# Redesigning a minibinder for adenylate kinase

The target is adenylate kinase from Bacteroidota.

Target sequence: MKIQIMGASSAGSTTLGLALAERLNIPFFDTDNYFWVKTDPPYTTKREPQLRNEMIKADMAKHESWIQAGSVIKWGADWEEMFDVVVFLYIPHELRMQRLIDREIERYGDVIFTDPTRAQQHKEFVDWAAKYDDPTFSGRSLVHHEAWLSRVNAKVLEIRGDTTVEERVQRVLAFLEGL

Starting binder: QDEVEEIIEEMLDELDEIIEGLDRRDDDNEEVDEALFLLIRFYKEAEKLYEEGNPEAMLELLDRYKAEFEEEPPGFTVVLEMIEEFREELEEVQ

Structure prediction before any mutation:
Amino acid sequence: MKIQIMGASSAGSTTLGLALAERLNIPFFDTDNYFWVKTDPPYTTKREPQLRNEMIKADMAKHESWIQAGSVIKWGADWEEMFDVVVFLYIPHELRMQRLIDREIERYGDVIFTDPTRAQQHKEFVDWAAKYDDPTFSGRSLVHHEAWLSRVNAKVLEIRGDTTVEERVQRVLAFLEGL
Amino acid sequence: QDEVEEIIEEMLDELDEIIEGLDRRDDDNEEVDEALFLLIRFYKEAEKLYEEGNPEAMLELLDRYKAEFEEEPPGFTVVLEMIEEFREELEEVQ
């Protein structure tokens, strides 16, 4: 059973993926571990697309079942055939934006409102993240995710709303049982 | 012109991938945060120039953001390499 979990930024794909991998006792693959070369400081060097594809596929080939978290939409069209199940996490716009703003406050504190430079950066980031629901946006968006979901040769489960990790796990397990 | 549009679309895709990769990180590194915000501005300006059909201004944009990212030498070689690659591609078709 080859399962992908995807959604907007901060939709909880990694958290659900780790929980499912533990419950099912199968390997977990995060695109971040293949996209970035491990450096100090981190996040400065990306792995070449051909190499990251070769590495993740070689690791996956060691197992019959696995969970993969993160988008592979831009990793090549052959990924459309790699999954048995795709779990799409969708959080409605207003709720998603409130979660993002709450996380920014928790991460940085009040400085994101009181310092003019940080306030401008915060505004720009919020405006950027809001574009996920804009059908004309060139970058990562709901429309691009839905187009991907229409192309995959997999059973698709959409989990809508801000549900708990355990509720999501139970939804996925029930979906798998009905296959 | 179709070639120019294709190059710019590839650049926007690569910018989006880098931004997504930084946005997903699990740390509070201020320098990485600054780079993320700068990349968001870069993407927005590039997207606007693309929509307006102004590819000559794109080369000026690339030069401006190259200067911005050169400020911190080890920090974001991924961005500097991307800018130079697309700058060369755009120059070759113009």
């Amino acid at each position: 059973m080859k399962i992908q979990i995807m959604g907007a930024s901060s939709a909880g794909s990694t958290t659900l993926g780790l929980a499912l991998a533990e419950r099912l006792n199968i390997p977990f693959f995060d695109t971040d571990n293949y996209f970035w070369v491990k450096t100090d400081p981190p996040y400065t060097t990306k792995r070449e697309p051909q190499l990251r594809n070769e590495m993740i596929k070689a690791d996956m080939a060691k197992h019959e079942s696995w969970i993969q978290a993160g988008s592979v939409i831009k990793w090549g069209a052959d990924w459309e055939e790699m999954f048995d199940v795709v779990v799409f996490l969708y959080i409605p716009h207003e709720l998603r934006m409130q979660r993002l703003i709450d996380r920014e406050i928790e991460r940085y504190g009040d400085v994101i409102f009181t310092d003019p430079t940080r306030a401008q950066q915060h505004k720009e980031f919020v405006d950027w993240a809001a574009k996920y629901d804009d059908p004309t946006f060139s970058g990562r968006s709901l429309v691009h995710h839905e187009a991907w979901l229409s192309r995959v040769n997999a059973k698709v489960l959409e989990i809508r709303g801000d549900t708990t990790v355990e509720e999501r796990v139970q939804r996925v397990l029930a979906f798998l049982e009905g296959l | 012109q179709d070639e120019v549009e294709e190059i710019i679309e590839e650049m926007l895709d690569e910018l989006d991938e880098i931004i997504e990769g930084l946005d997903r990180r699990d740390d509070d590194n201020e320098e990485v945060d600054e780079a993320l915000f700068l990349l968001i501005r870069f993407y927005k300006e590039a997207e606007k120039l693309y929509e307006e059909g102004n590819p000559e201004a794109m080369l000026e944009l690339l030069d401006r953001y190259k200067a911005e990212f050169e400020e911190e030498p080890p920090g974001f070689t991924v961005v500097l390499e991307m800018i130079e690659e697309f700058r060369e591609e755009l120059e070759e078709v113009q």

Every structure here is predicted, and every verdict on binding is computed from those structures rather than measured.

## Round 1: F to E at position 37, Y to L at position 43

Problem: Would replacing these aromatics on the binder's second helix be a gain or a loss for predicted binding?

Solution: A large loss. In the starting design, our first baseline, F37 rests against target Q121 and F125, while binder Y43 meets target F137 and hydrogen-bonds to the G139 backbone. The variant cannot be placed reliably on the target, suggesting that one or both rings help seat the helix.

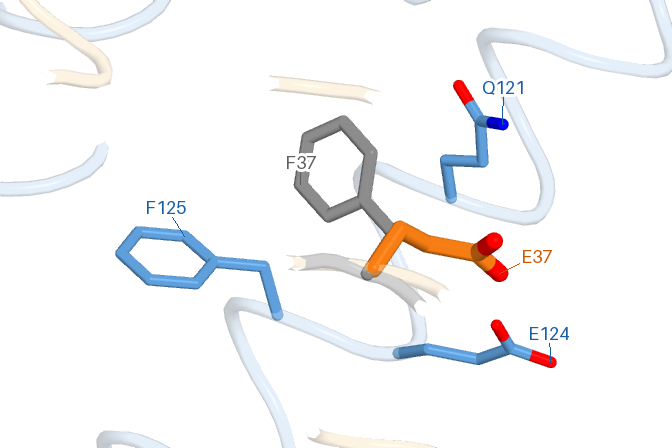
F to E at position 37, overlaid on the baseline pose, with the old side chain gray, the new one orange and target Q121, E124 and F125 blue. In every panel, a dashed line is a polar contact in that particular model; the discussion ignores those that don't recur across predictions.

## Round 2: E to L at position 20, D to T at position 33, R to Y at position 41

Problem: With these charges gone from its first two helices, is the binder predicted to attach better?

Solution: No, it attaches less well. Position 20 trades a salt bridge with target R140 for packing against W128. T33 loses the hydrogen bond to target Y108, and Y41 still touches target E124 but cannot pair with its charge. The binder also shifts. The new packing seems a poor exchange for these polar contacts, and the baseline stays.

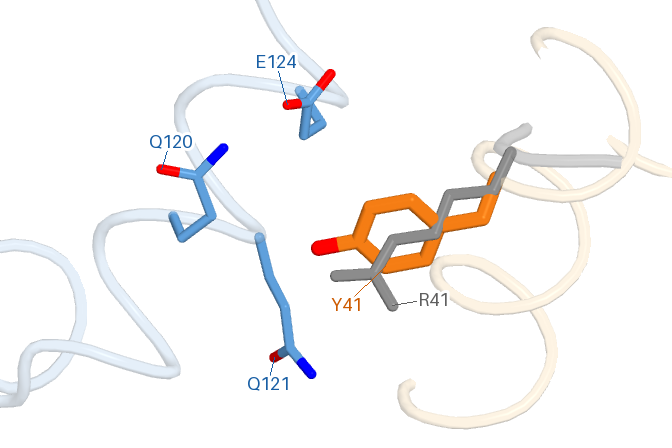
R to Y at position 41, beside target Q120, Q121 and E124.

## Round 3: L to F at position 22, D to W at position 33, V to E at position 78

Problem: Gain, loss or no change in modelled binding?

Solution: A large loss. On the first helix, L22 nestles against target W36 and Y43, whereas F22 finds no lasting partner. W33 keeps contact with target Y108 but drops the hydrogen bond. On the fourth helix, E78 stays beside target T44 and K46 but loses the backbone pairing with T44. Any of these could hurt, and none is kept.

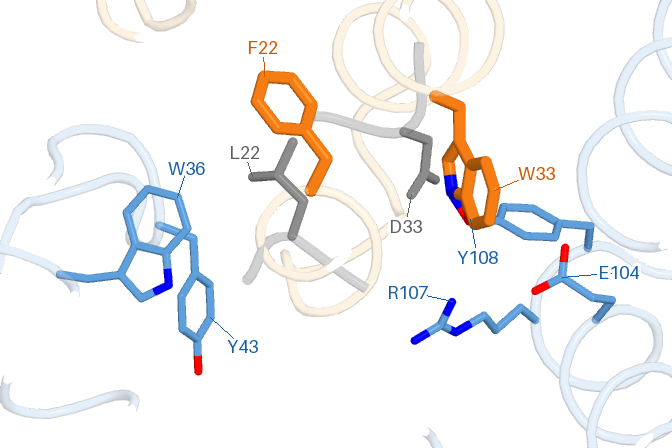
D to W at position 33 and L to F at position 22, with target W36, Y43 and Y108.

## Round 4: R to P at position 24, E to Q at position 34

Problem: Would this pair be a predicted gain or loss for binding?

Solution: A loss. R24, at the end of the binder's first helix, forms a salt bridge with target D32. Proline gives that up, making a backbone hydrogen bond to target R107 instead. Since Q34 preserves the hydrogen bond to target Q121, position 24 is the likelier cause. The baseline holds.

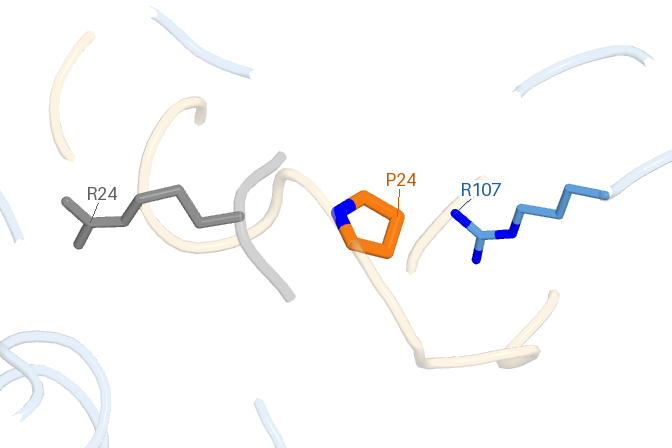
R to P at position 24 near target R107, with the old binder overlaid on the new pose.

## Round 5: G to H at position 21, I to V at position 40

Problem: After these changes, should we expect the binder to attach better?

Solution: Yes, it is predicted to attach better. G21, on the first helix, only grazes target W36. Histidine lays a ring against target F35 and W36 and hydrogen-bonds to D32, plausibly suiting a patch that is both aromatic and acidic. On the second helix, the smaller V40 keeps target F125 and exchanges W128 for E124. The changes share the credit, and both enter the baseline.

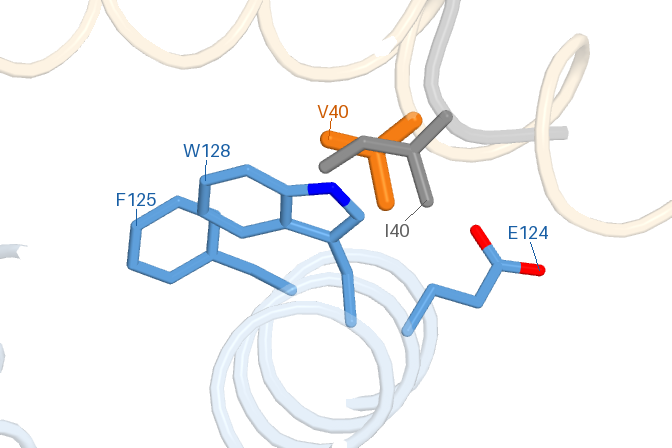
I to V at position 40, with target E124, F125 and W128.

## Round 6: R to P at position 24, Y to V at position 43

Problem: Predicted gain, loss or no change against the new baseline?

Solution: A large loss. In this baseline, R24 forms salt bridges with target D30 and D32 and a hydrogen bond with T14, while binder Y43 leans on target W128 and F137. Neither replacement holds a lasting contact, and the binder shifts. It probably loses an anchor on each helix, and both changes are dropped.

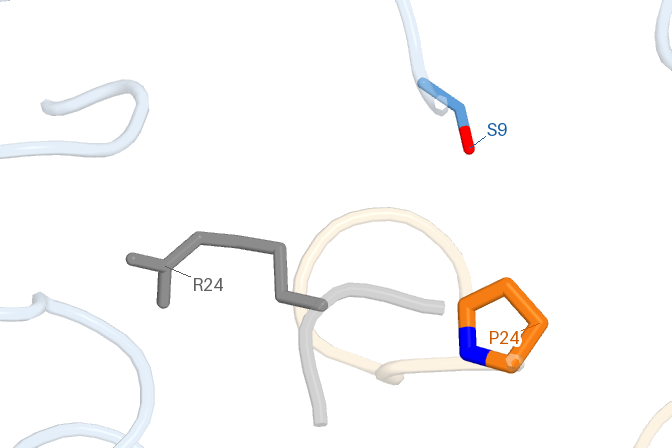
R to P at position 24 near target S9, with the old binder overlaid on the new pose.

## Round 7: R to L at position 24, E to Y at position 47

Problem: Would these uncharged side chains be a gain or a loss for computed binding?

Solution: A loss. Leucine has no charge to offer target D30 and D32, and it settles on no other partner. On the second helix, position 47 swaps a salt bridge with target K131 for packing against F137. That aromatic contact apparently cannot cover the missing charge pairs, so the baseline stands.

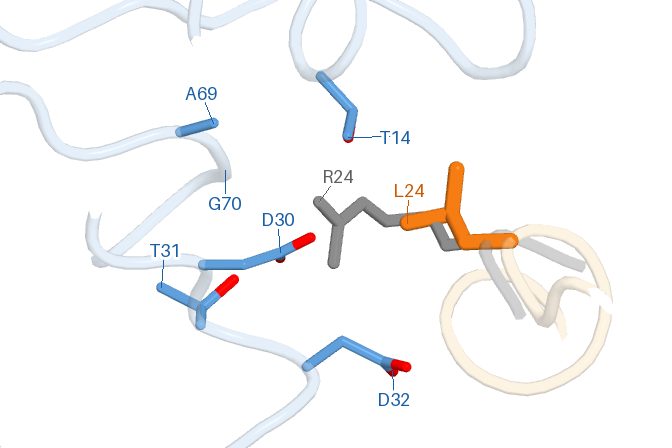
R to L at position 24, with target T14, D30 and D32.

## Round 8: I to V at position 18, R to V at position 24

Problem: With these valines in its first helix, does the modelled binder attach better?

Solution: No, it attaches less well. Position 18 only skims the target with either side chain. V24 finds target Y43 but abandons T14, D30 and D32, again suggesting that hydrophobic contact is no substitute for arginine's polar network. Neither valine is kept.

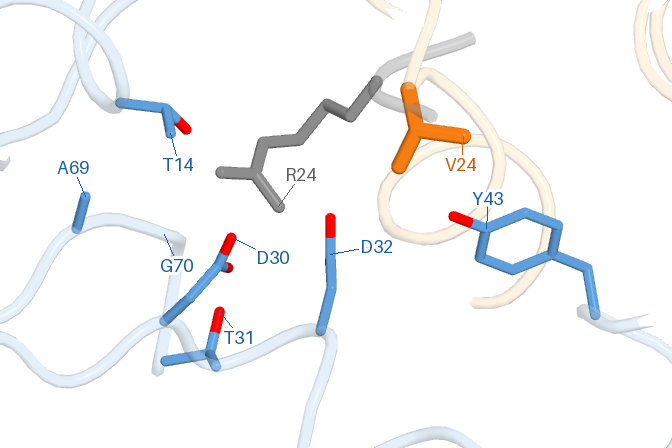
R to V at position 24, with target T14, D30, D32 and Y43.

## Round 9: D to N at position 16, L to F at position 36, V to E at position 40

Problem: Gain, loss or no change in predicted binding from this trio?

Solution: A large loss. In the baseline, first-helix D16 hydrogen-bonds to target W128 and the R140 backbone, L36 brushes target F125, and V40 sits against target E124 and F125. The variant has no trustworthy placement, so its contacts are unknown. Putting a negative charge beside target E124 is one plausible problem. The baseline stays.

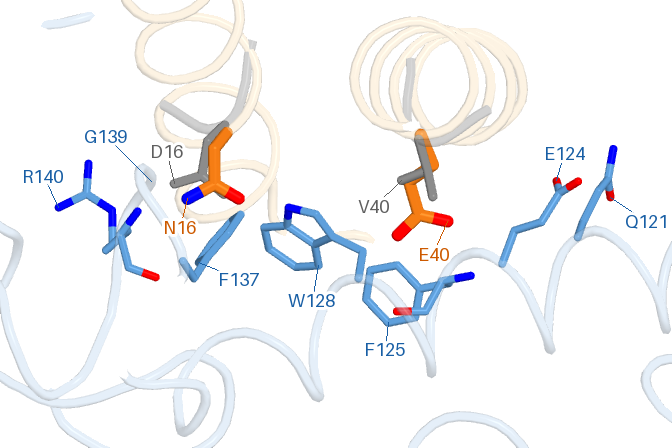
D to N at position 16 and V to E at position 40, overlaid on the baseline pose, with target E124, F125, W128 and R140.

## Round 10: D to G at position 16, E to N at position 47, F to L at position 76

Problem: Would these smaller residues be an expected gain or loss for binding?

Solution: A loss. G16 gives up the hydrogen bonds to target W128 and R140, N47 loses the salt bridge to target K131, and L76, in a loop, hardly reaches target T44, where phenylalanine sits snugly. Glycine may also loosen the helix. None of the changes carries forward.

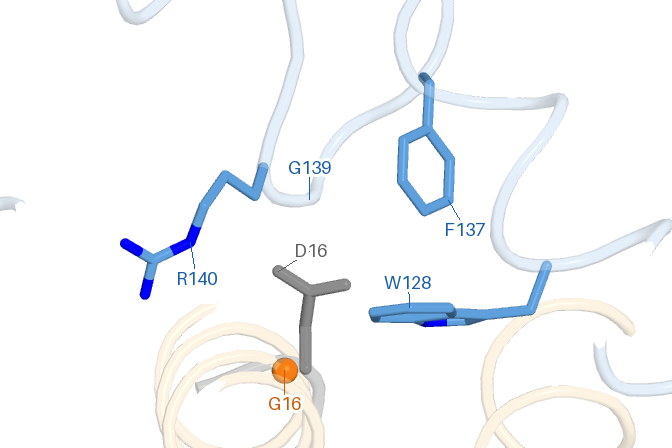
D to G at position 16, with target W128, F137, G139 and R140.

## Round 11: E to Q at position 14, R to V at position 24, Y to V at position 43

Problem: Is this version predicted to attach better than the baseline?

Solution: No, far less well. Q14, on the first helix, loses the salt bridge to target K46. V24 merely brushes target D32, and V43 scarcely reaches target W128. Binder D16 also lets go of target R140. The damage appears spread across the interface, and the baseline is retained.

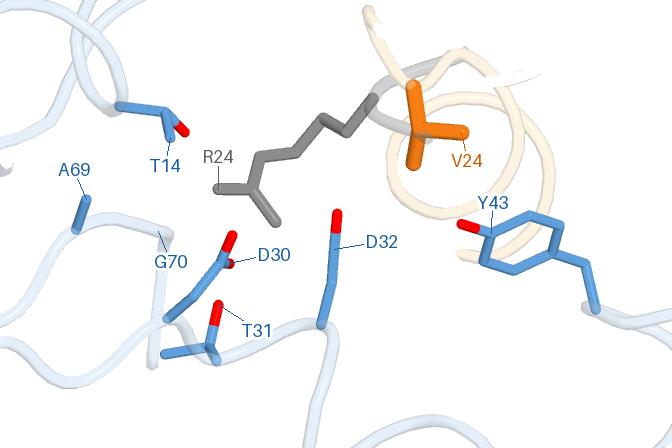
R to V at position 24, among target T14, D30, D32 and Y43.

## Round 12: D to K at position 13, D to S at position 16, D to F at position 33

Problem: Computed gain, loss or no change from replacing these aspartates?

Solution: Loss. D13, on the first helix, pairs with target K74, which a lysine would likely repel. Neither K13 nor S16 keeps a stable contact. F33 leaves target Y108 for D32, F35 and W36, but the whole binder sits differently, making individual effects hard to read. The variant is set aside.

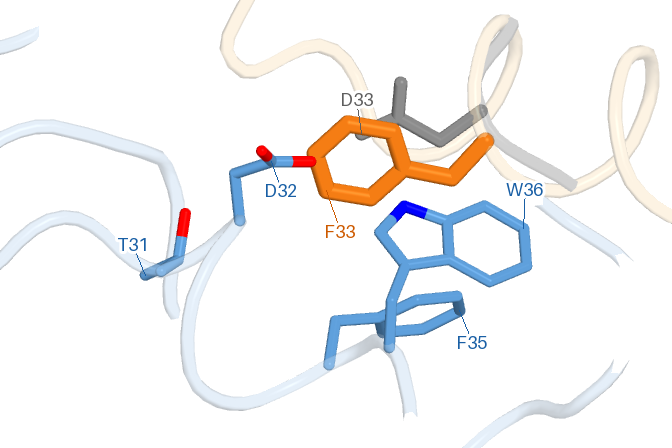
D to F at position 33 near target D32, F35 and W36, with the old binder overlaid on the new pose.

## Round 13: R to I at position 25, V to N at position 40

Problem: Would these changes be a gain or a loss for modelled binding?

Solution: A loss. R25, in the loop after the first helix, lies against target Y43 but close to the positive R107. Isoleucine removes that likely repulsion, yet the binder adopts another pose, with I25 just grazing target K46. Polar N40 loses valine's contacts with target E124 and F125, hinting that this position needs a nonpolar side chain. The baseline holds.

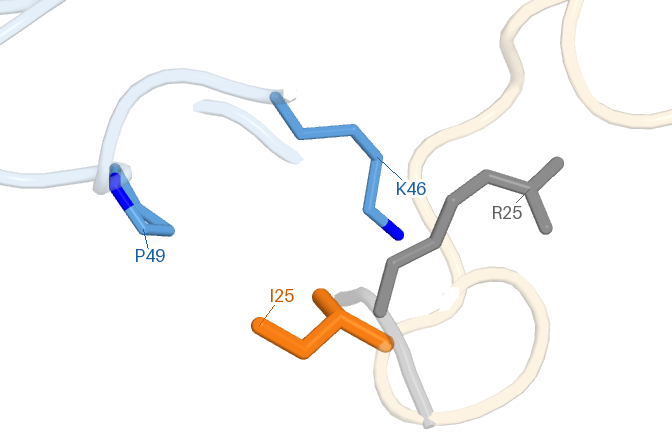
R to I at position 25 near target K46 and P49, with the old binder overlaid on the new pose.

## Round 14: L to S at position 38, K to L at position 44

Problem: After these second-helix changes, is the binder expected to attach better?

Solution: Yes, it attaches better in the prediction. Position 44 trades its salt bridge with target E124 for packing against the same residue, while position 38 has no lasting contact before or after. Elsewhere, binder E34 gains a hydrogen bond to target Q121. The contacts do not clearly explain the improvement. Both changes join the baseline.

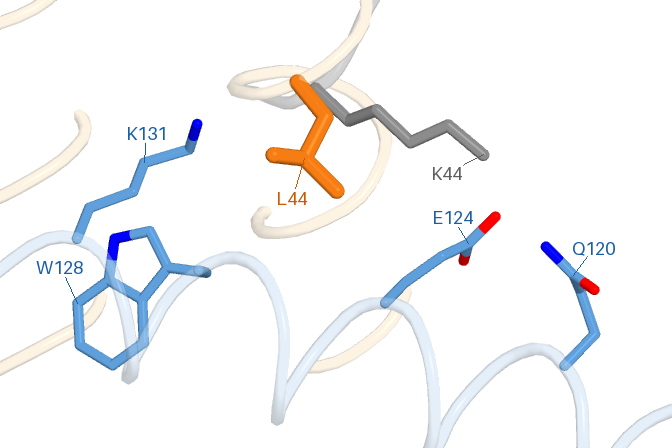
K to L at position 44, with target Q120, E124, W128 and K131.

## Round 15: E to R at position 14, E to L at position 47, F to M at position 76

Problem: Gain, loss or no change in expected binding?

Solution: Loss. Binder E14 and E47 pair with target K46 and K131, respectively. R14 falls out of contact, and L47 keeps the packing without the salt bridge. M76 only skims target Y43 and T44. The target's lysines seem to prefer acidic partners, and the baseline stays.

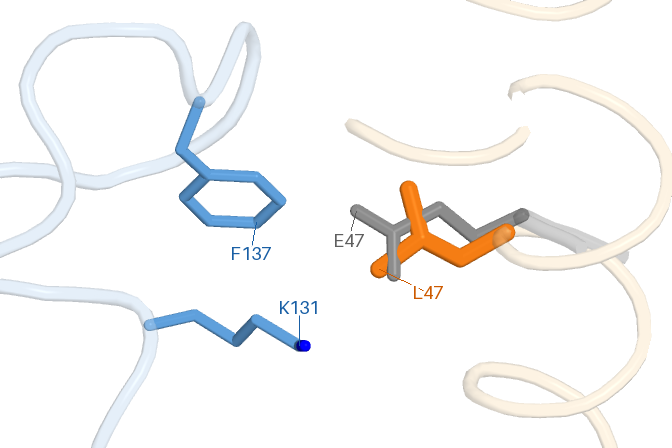
E to L at position 47, with target K131 and F137.

## Round 16: D to A at position 23, R to H at position 25, D to L at position 28

Problem: Would reworking the first helix's tip and the following loop be a predicted gain or loss?

Solution: A gain. D23 forms salt bridges with target R103 and R107 but sits near the negative E104. Alanine sheds the charge, still touches target F125 and hydrogen-bonds to R103 through its backbone. H25 keeps the packing against target Y43, avoids arginine's like-charge encounter with R107, and hydrogen-bonds to target D32, Y43 and, through its backbone, R107.

L28 reaches target Y43, where aspartate has no stable contact, and binder D26 picks up a salt bridge to target R103. Less repulsion and closer packing probably work together, and all three changes enter the baseline.

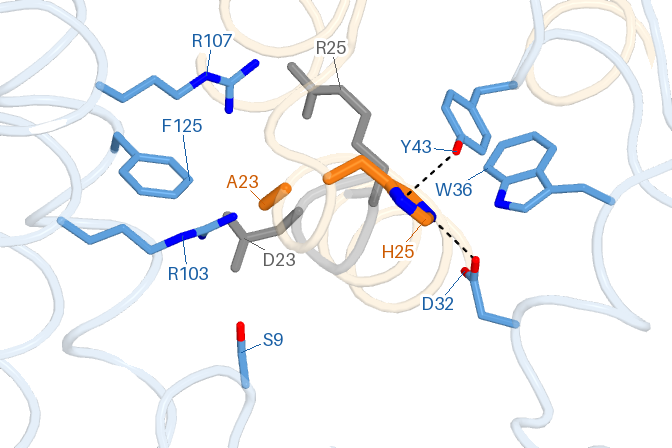
D to A at position 23 and R to H at position 25, with target D32, Y43, R103, R107 and F125.

## Round 17: D to L at position 16, R to E at position 24

Problem: With these first-helix changes, does the modelled binder attach better?

Solution: No, it attaches less well. L16 touches target F137 but loses the hydrogen bond to W128. E24 finds a salt bridge with target R140, yet gives up T14 and D30 and brings its negative charge close to target D32. The new contacts apparently fail to compensate, and neither change is kept.

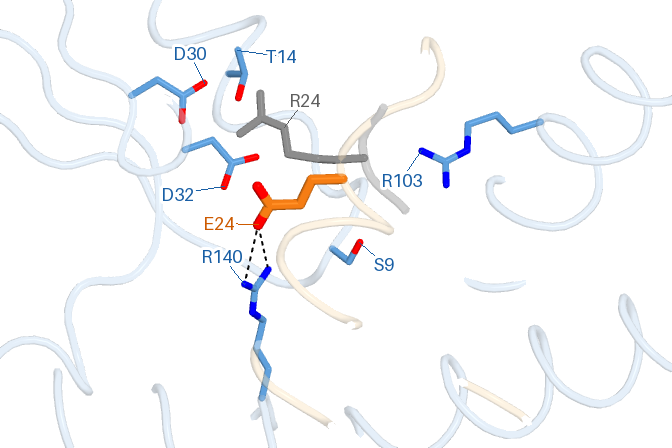
R to E at position 24, with target T14, D30, D32 and R140.

## The final design

The best design combines the changes from rounds 5, 14 and 16, and its predicted binding is far better than the starting binder's.

Final binder: QDEVEEIIEEMLDELDEIIEHLARHDDLNEEVDEALFSLVRFYLEAEKLYEEGNPEAMLELLDRYKAEFEEEPPGFTVVLEMIEEFREELEEVQ

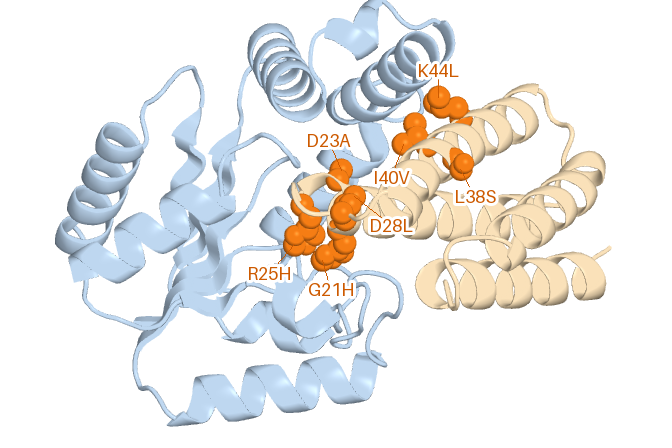
The final complex, with the target pale blue, the binder pale orange and side chains that differ from the start as orange spheres.

## What this target wants from a binder

Every round combines changes, so preferences at single positions are inferences.

On the first helix, the predictions favor arginine at 24, facing target T14, D30 and D32, and every variant replacing it fares worse. They also favor acids at 13 and 14 for target K74 and K46, aspartate at 16 for target W128, and histidine at 21 and leucine at 22 against target W36. Around the turn, they favor small, neutral A23, with H25 and L28 against target Y43.

On the second helix, they favor D33 hydrogen-bonding to target Y108, aromatic rings at 37 and 43 against target F125 and W128, nonpolar side chains at 40 and 44 along target E124, and glutamate at 47 for target K131. Farther along, binder F76 and V78 hold target T44 through packing and backbone pairing.

The predictions argue against removing the rings at 37 and 43, putting a polar side chain at 40, placing bulky aromatics at 33, or reversing the charge at 13, 14 or 24. Removing a charge looks most promising where it has no partner or sits near a like charge, provided the packing survives.